Designing a helical minibinder against a DinB-like protein

How can a small protein cover a greasy surface while also satisfying the charged groups along its edge? That was the problem posed by this DinB-like domain-containing protein from a Dehalococcoidia bacterium. Its mostly helical site combined aromatic and aliphatic side chains with arginines, acids and a stretch of loop.

Target sequence: MPDLATAIAENDASLSELRALVGRLSDADLTHTLGGGWTVASALGHVAFWDMRAAVMADRWKLAGAPSGLNIDDEGVNEALDPLLLTASGRGLATMALAAALAANTAIARLQPELAALGFSEGSVFNTGRHAHRREHIEQIEQALRG

Starting binder, 80 residues: MSEEILELAREMFEPLRKMARALFKDEKDPGQEKAIYEAIREAVKRIFEYFKEYEDSDELDDLYEEELDEIDEMYDEIEK

Predicted structure:
Amino acid sequence: MPDLATAIAENDASLSELRALVGRLSDADLTHTLGGGWTVASALGHVAFWDMRAAVMADRWKLAGAPSGLNIDDEGVNEALDPLLLTASGRGLATMALAAALAANTAIARLQPELAALGFSEGSVFNTGRHAHRREHIEQIEQALRG
Amino acid sequence: MSEEILELAREMFEPLRKMARALFKDEKDPGQEKAIYEAIREAVKRIFEYFKEYEDSDELDDLYEEELDEIDEMYDEIEK
């Protein structure tokens, strides 16, 4: 299993990548459609929400000294968020994605190594390695803006 | 009754509250601020309805009202 130091490094790298992307996005880019009813801005809000959840869960695990929470299919939650993410200011969502990623990175870095290790599996209630999710949506955004 | 469903709902509402607070702090236009407030209430409702599909309980209804109260209090603080 990857160690905590590796996860922290990849979380930090992906935050830097997200910051670089947001720095390149114009206000017009933020309104660009990704298909499926999403925009660049709403995708950033989606990344923000799940990083905020990761921060919440990491804090709860740390306080309890044990893993907690439940795994669910997140599709229903994602759909419930869409009206909000399409209403909120696009620049506000972009800024929030950076703040949420930093909060998640910070909370995860504070976890005991044995707890952080439990969060690396696909079956975990949240992933302590945030980099894959962030990079998935960074690539989605970059591809849409090239096309 | 599943305490698992209640805990899962709390786990989703807490990050939603954090998102709401950040969005309210960032927004200065009262019309947009109200639109965001209404959209947050809709998101809370939809998340609640999603969890009701798993468990229809008085405790989940109580949690939903509690979350709406939190969002309403947050919006009232911002309007000042």

The binder's first helix lay across target F49, M52 and M96, with glutamates facing R53 and R60. Its second helix followed the target from I72 to A88. Each trial altered the working design, meaning the best binder so far, and was compared with it. Every structure and binding outcome here came from computation, not experiment.

Trial 1 made the changes E4R/E11D/F51A, and predicted binding was weaker. Binder R4 stayed against target L70, as the glutamate had. The shorter acid at position 11 traded a salt bridge with target R53 for one with R60, while A51 gave up the phenylalanine's contact with target I72. Losing that hydrophobic cover may have been costly, but no single change could be blamed.

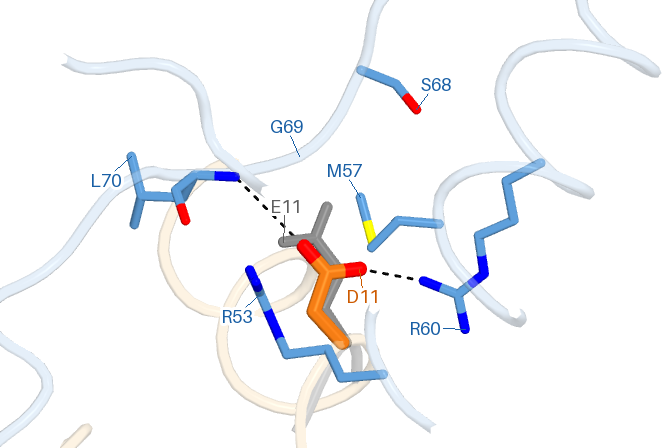
E11D near target R53, M57 and R60, with the old side chain in gray, the new one in orange and target residues in blue. These views use one predicted model apiece and draw its polar contacts as dashes; a bond that most other predictions lack is treated as absent in the text.

Trial 2, I5L/M19I, gave much weaker predicted binding. Position 5 only grazed target L70 with either side chain. Binder M19 had reached target A48, F49, M52, L85 and M96, whereas isoleucine kept just F49 and M96. A side chain branched close to the backbone may have fitted this patch poorly, although M19I was not tested alone.

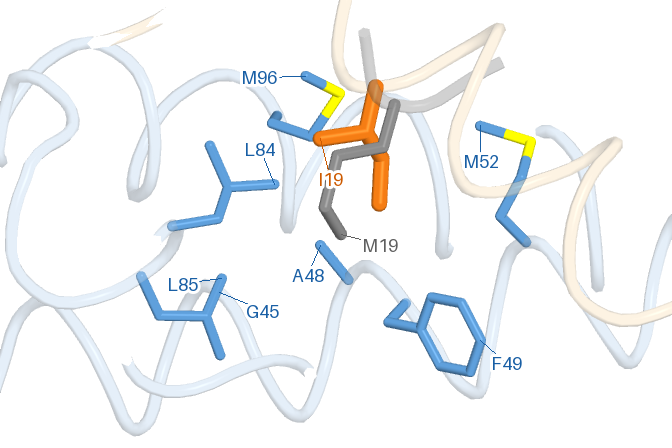
M19I among target A48, F49, M52, L85 and M96.

In trial 3, A43S strengthened predicted binding. The alanine in the second helix had hardly reached target A80, but serine hydrogen-bonded to the backbone at A80 and L84. A hydroxyl adds little bulk, so it probably supplied polar attachment without pushing the helices apart. This variant became the working design.

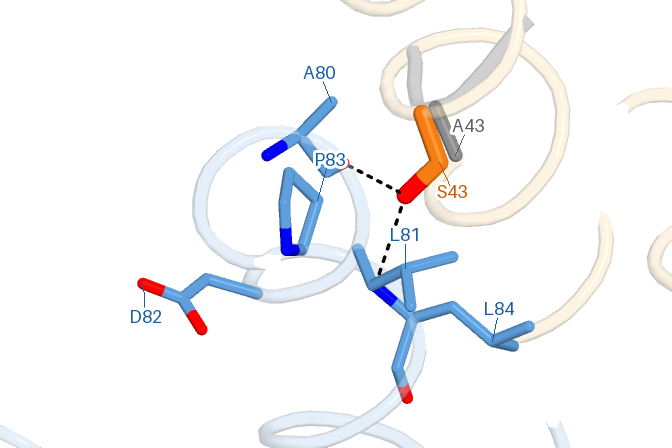
A43S beside the target segment from A80 to L84.

Trial 4 introduced E11D/M19N, and predicted binding became stronger. Binder D11 again switched from target R53 to R60 while staying against M57. The methionine at position 19 had been touching target F49 and M96; asparagine touched M52 and M96 and hydrogen-bonded to the backbone of A48. Even a hydrophobic patch can accommodate a polar group if it offers a partner, which may explain the gain. Credit could not be divided between the changes, and both were carried forward.

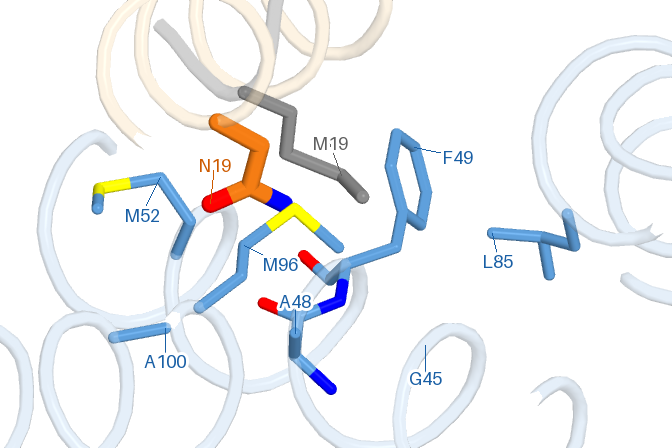
M19N with target A48, F49, M52 and M96.

With L8G/M12D/D76E, trial 5 produced stronger predicted binding. Glycine at position 8 surrendered the leucine's packing with target L70 and I72, leaving a marginal contact with L70. Binder D12 lost the methionine's contact with target W50, kept F49 and V77, and formed a salt bridge with R53. Position 76, in the third helix, had no lasting target contact either way. The plausible benefit was that target R53 had an acidic partner again, though M12D was not isolated. All three changes entered the working design.

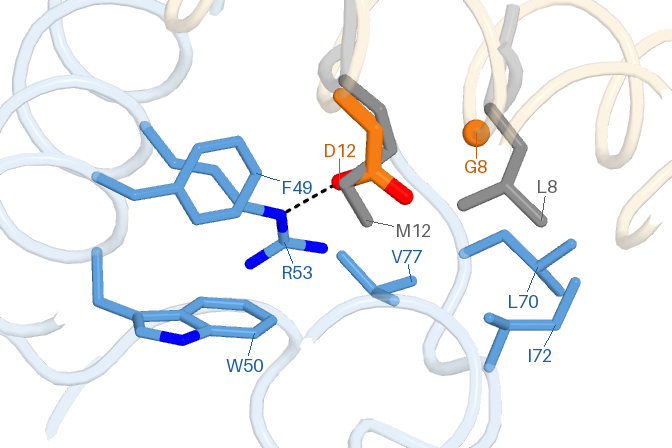
M12D and L8G near target F49, R53, L70, I72 and V77.

Trial 6 tested L23Y, which made predicted binding much weaker. The leucine, late in the first helix, had nestled among target L84, A88, G92, L93 and M96. With tyrosine, the binder could not be placed reliably. The likely cause was a rigid, hydroxyl-tipped ring too large for this nonpolar hollow.

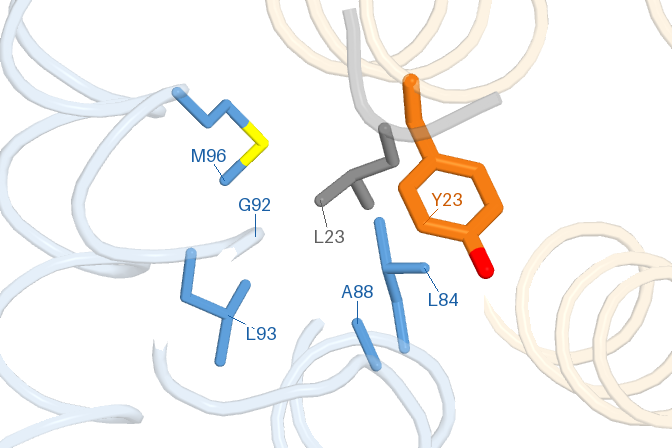
L23Y laid onto the earlier design's pose, among target L84, A88, G92, L93 and M96.

Trial 7 combined E4K/D26Q/R46K and left predicted binding about the same. Position 4 remained at the fringe of the target loop near L70. Glutamine at 26 rested against target T95, which aspartate had only brushed, and K46 kept the arginine's contacts with target A80 and P83. The working design was retained.

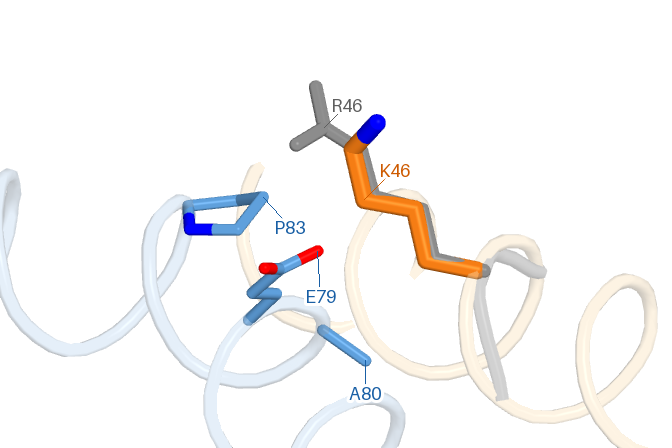
R46K beside target E79, A80 and P83.

For A35K, in trial 8, predicted binding was essentially unchanged. Both side chains merely skimmed target T87 from the second helix. The added length and charge found no new partner, and the change was not kept.

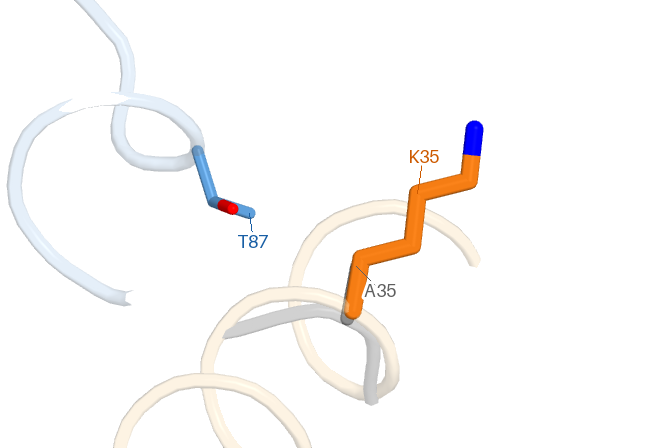
A35K near target T87.

Predicted binding was weaker with N19F/E42L/Y50R in trial 9. Binder F19 spread over a wider surface, including target F49, L84, L85 and L93, but lacked the hydrogen bond to A48. Position 42 stayed against target P83. Binder R50 formed salt bridges with target D73 and E79, at the expense of the tyrosine's contacts with I72 and V77 and its hydrogen bond to the D73 backbone. Binder S43 also lost its bond to target L84. Broader packing and new charge pairs apparently failed to repay these losses.

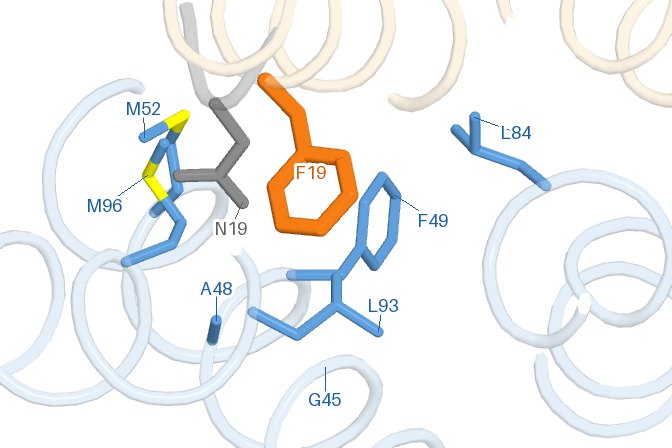
N19F among target A48, F49, M52, L84, L93 and M96.

Trial 10 brought D11W/D12M/P15Q and far weaker predicted binding. No dependable pose emerged. The changes removed the acids paired with target R60 and R53, along with the proline that had sat against F49, M52 and R53. Methionine at 12 had been accommodated earlier, so suspicion fell on the larger residues at 11 and 15, or on losing both salt bridges together.

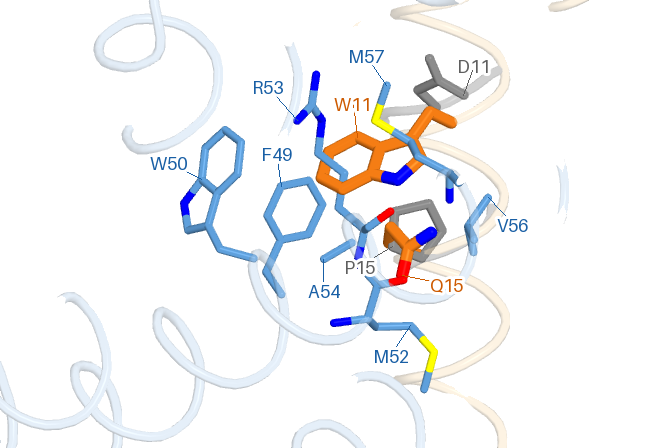
D11W and P15Q laid onto the earlier design's pose, near target F49, M52, R53, V56 and M57.

In trial 11, K18R/D26Q/R46K made no clear difference to predicted binding. Binder R18 lay along target M52 and V56 as lysine had, and K46 again covered A80 and P83. Lysine and arginine both have hydrocarbon stems, which probably served equally well. Binder Q26 added a hydrogen bond to target T95, but the working design stood.

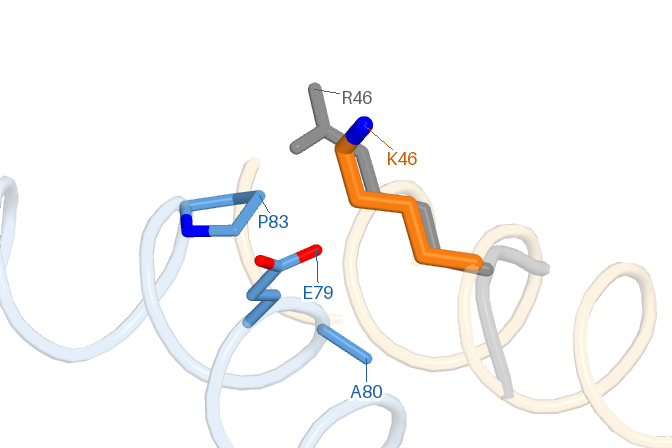
R46K with target E79, A80 and P83.

Trial 12 tried G8L/K18F/A39Y, and predicted binding was much weaker. The complex could not be modelled with confidence. Position 8 had held leucine before, so the new rings were the likelier trouble. One replaced the flexible lysine over target M52 and V56, and the other replaced an alanine close against P83 and T87. Crowding was a reasonable inference, but its location remained uncertain.

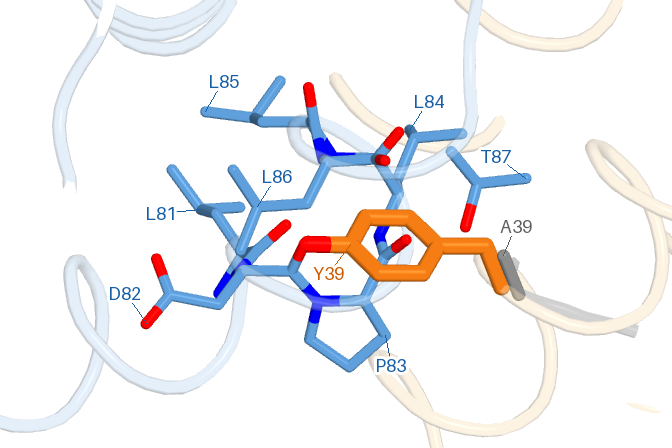
A39Y laid onto the earlier design's pose, beside target P83, L84 and T87.

The single change N19K, in trial 13, sharply weakened predicted binding. Asparagine had sat against target A48, M52 and M96. The lysine variant adopted a different pose, in which K19 formed a salt bridge with the target's own D12. The original patch offered no acid to balance a buried positive charge, which probably disfavored the old arrangement.

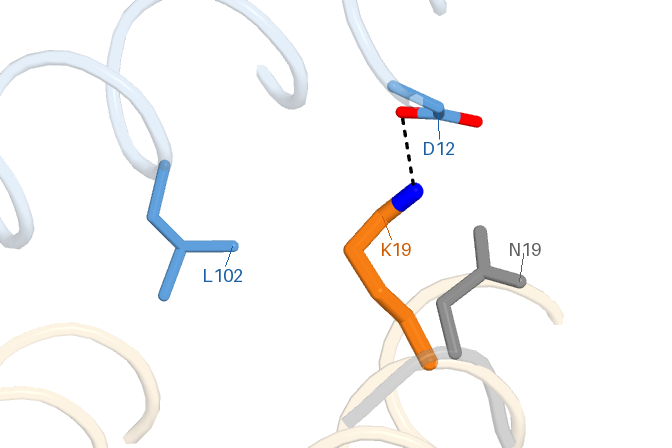
N19K with the old binder laid onto the new pose, near target D12 and L102.

Trial 14 made E4K/P15A/L60V, with predicted binding staying about level. Alanine at 15 preserved the proline's contacts with target F49, M52 and R53, suggesting that compactness mattered more than the ring itself. Binder K4 remained peripheral, and binder position 60, in the third helix, made no steady contact. None was adopted.

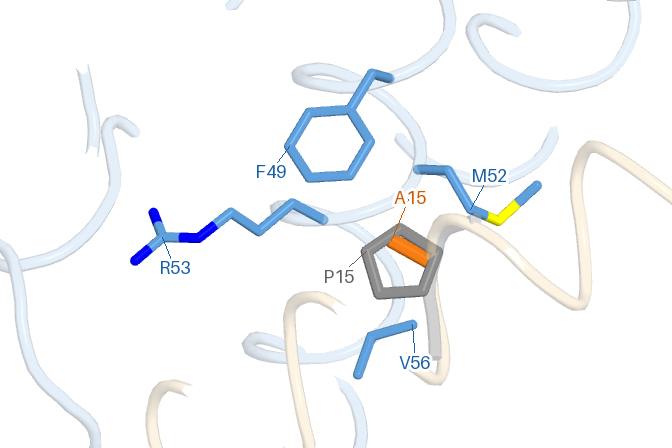
P15A against target F49, M52, R53 and V56.

Trial 15 took D26Q alone, and predicted binding hardly moved. The longer side chain turned a glancing contact with target T95 into packing and a hydrogen bond. At the edge of a site, such a bond may only replace one made with water. The aspartate stayed.

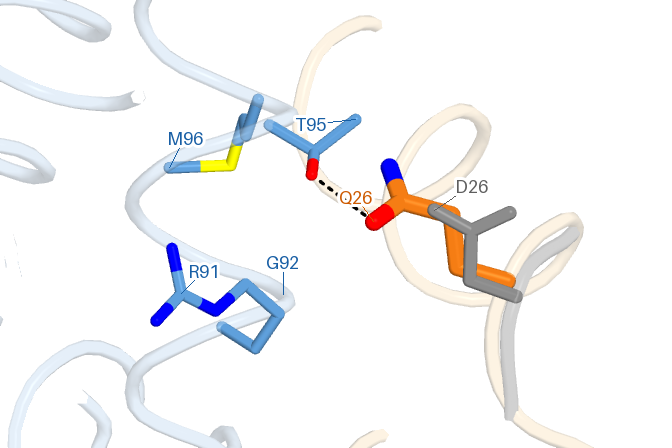
D26Q near target R91, G92, T95 and M96.

K18R by itself, in trial 16, yielded similar predicted binding. Arginine kept the contacts with target M52 and V56 and added a salt bridge to D59. Solvent may have screened this charge pair enough to make it worth little, and lysine was retained.

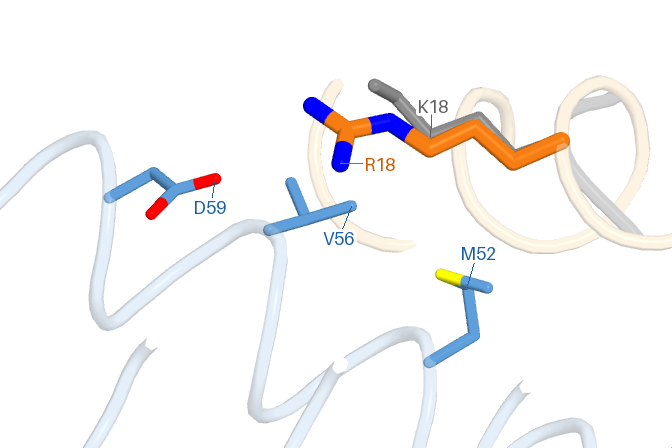
K18R with target M52, V56 and D59.

Trial 17, E7S/I47V, left predicted binding much as it was. Binder E7 had skirted target R60, S68 and G69, while serine grazed only G69. Position 47 made slight contact with target A80 before and after. Shortening these marginal side chains removed little, and neither change was kept.

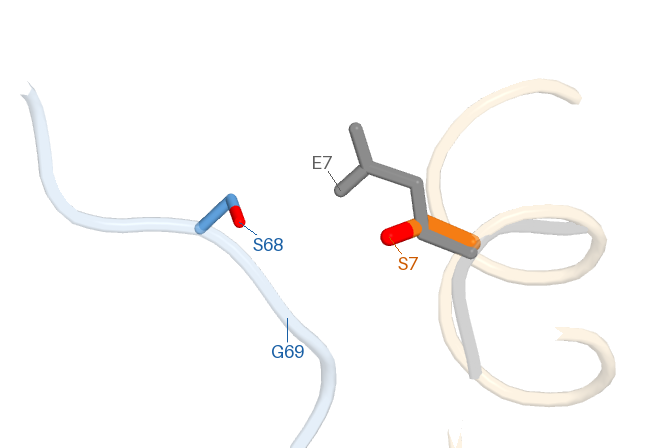
E7S beside target S68 and G69.

The best design overall was the one from trial 5, carrying L8G/E11D/M12D/M19N/A43S/D76E. Its modelled interface was confident, and its predicted binding was far stronger than that of the starting binder.

Final sequence: MSEEILEGARDDFEPLRKNARALFKDEKDPGQEKAIYEAIRESVKRIFEYFKEYEDSDELDDLYEEELDEIDEMYEEIEK

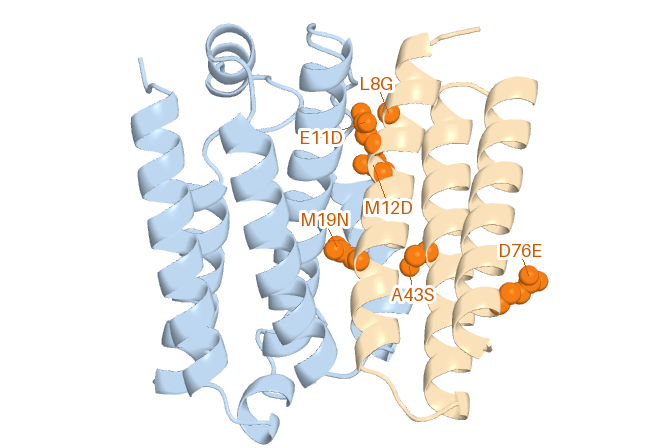
The whole final complex, with the target in pale blue, the binder in pale orange and side chains that differ from the start as orange spheres.

On the first helix, the predictions favored short acids at binder positions 11 and 12, facing target R60 and R53, and a compact residue at 15 against F49 and M52. They favored a neutral asparagine at 19 that could bond to the A48 backbone, although the support for these residues came largely from combined changes. Leucine at 23 suited the hollow between target L84 and M96, and either lysine or arginine served at 18.

On the second helix, the clearest preference was for serine at 43, bonded to the target backbone at A80 and L84. The best design also kept alanine at 39, a long side chain at 46 over target P83, and aromatic residues at 50 and 51 against I72. Extra polar contacts from positions 18 and 26 earned no clear predicted gain. The predictions argued most directly against lysine at 19 and tyrosine at 23, and more tentatively against isoleucine or phenylalanine at 19, added bulk at 11, 15 and 39, a ring at 18, and removing the rings at 50 and 51.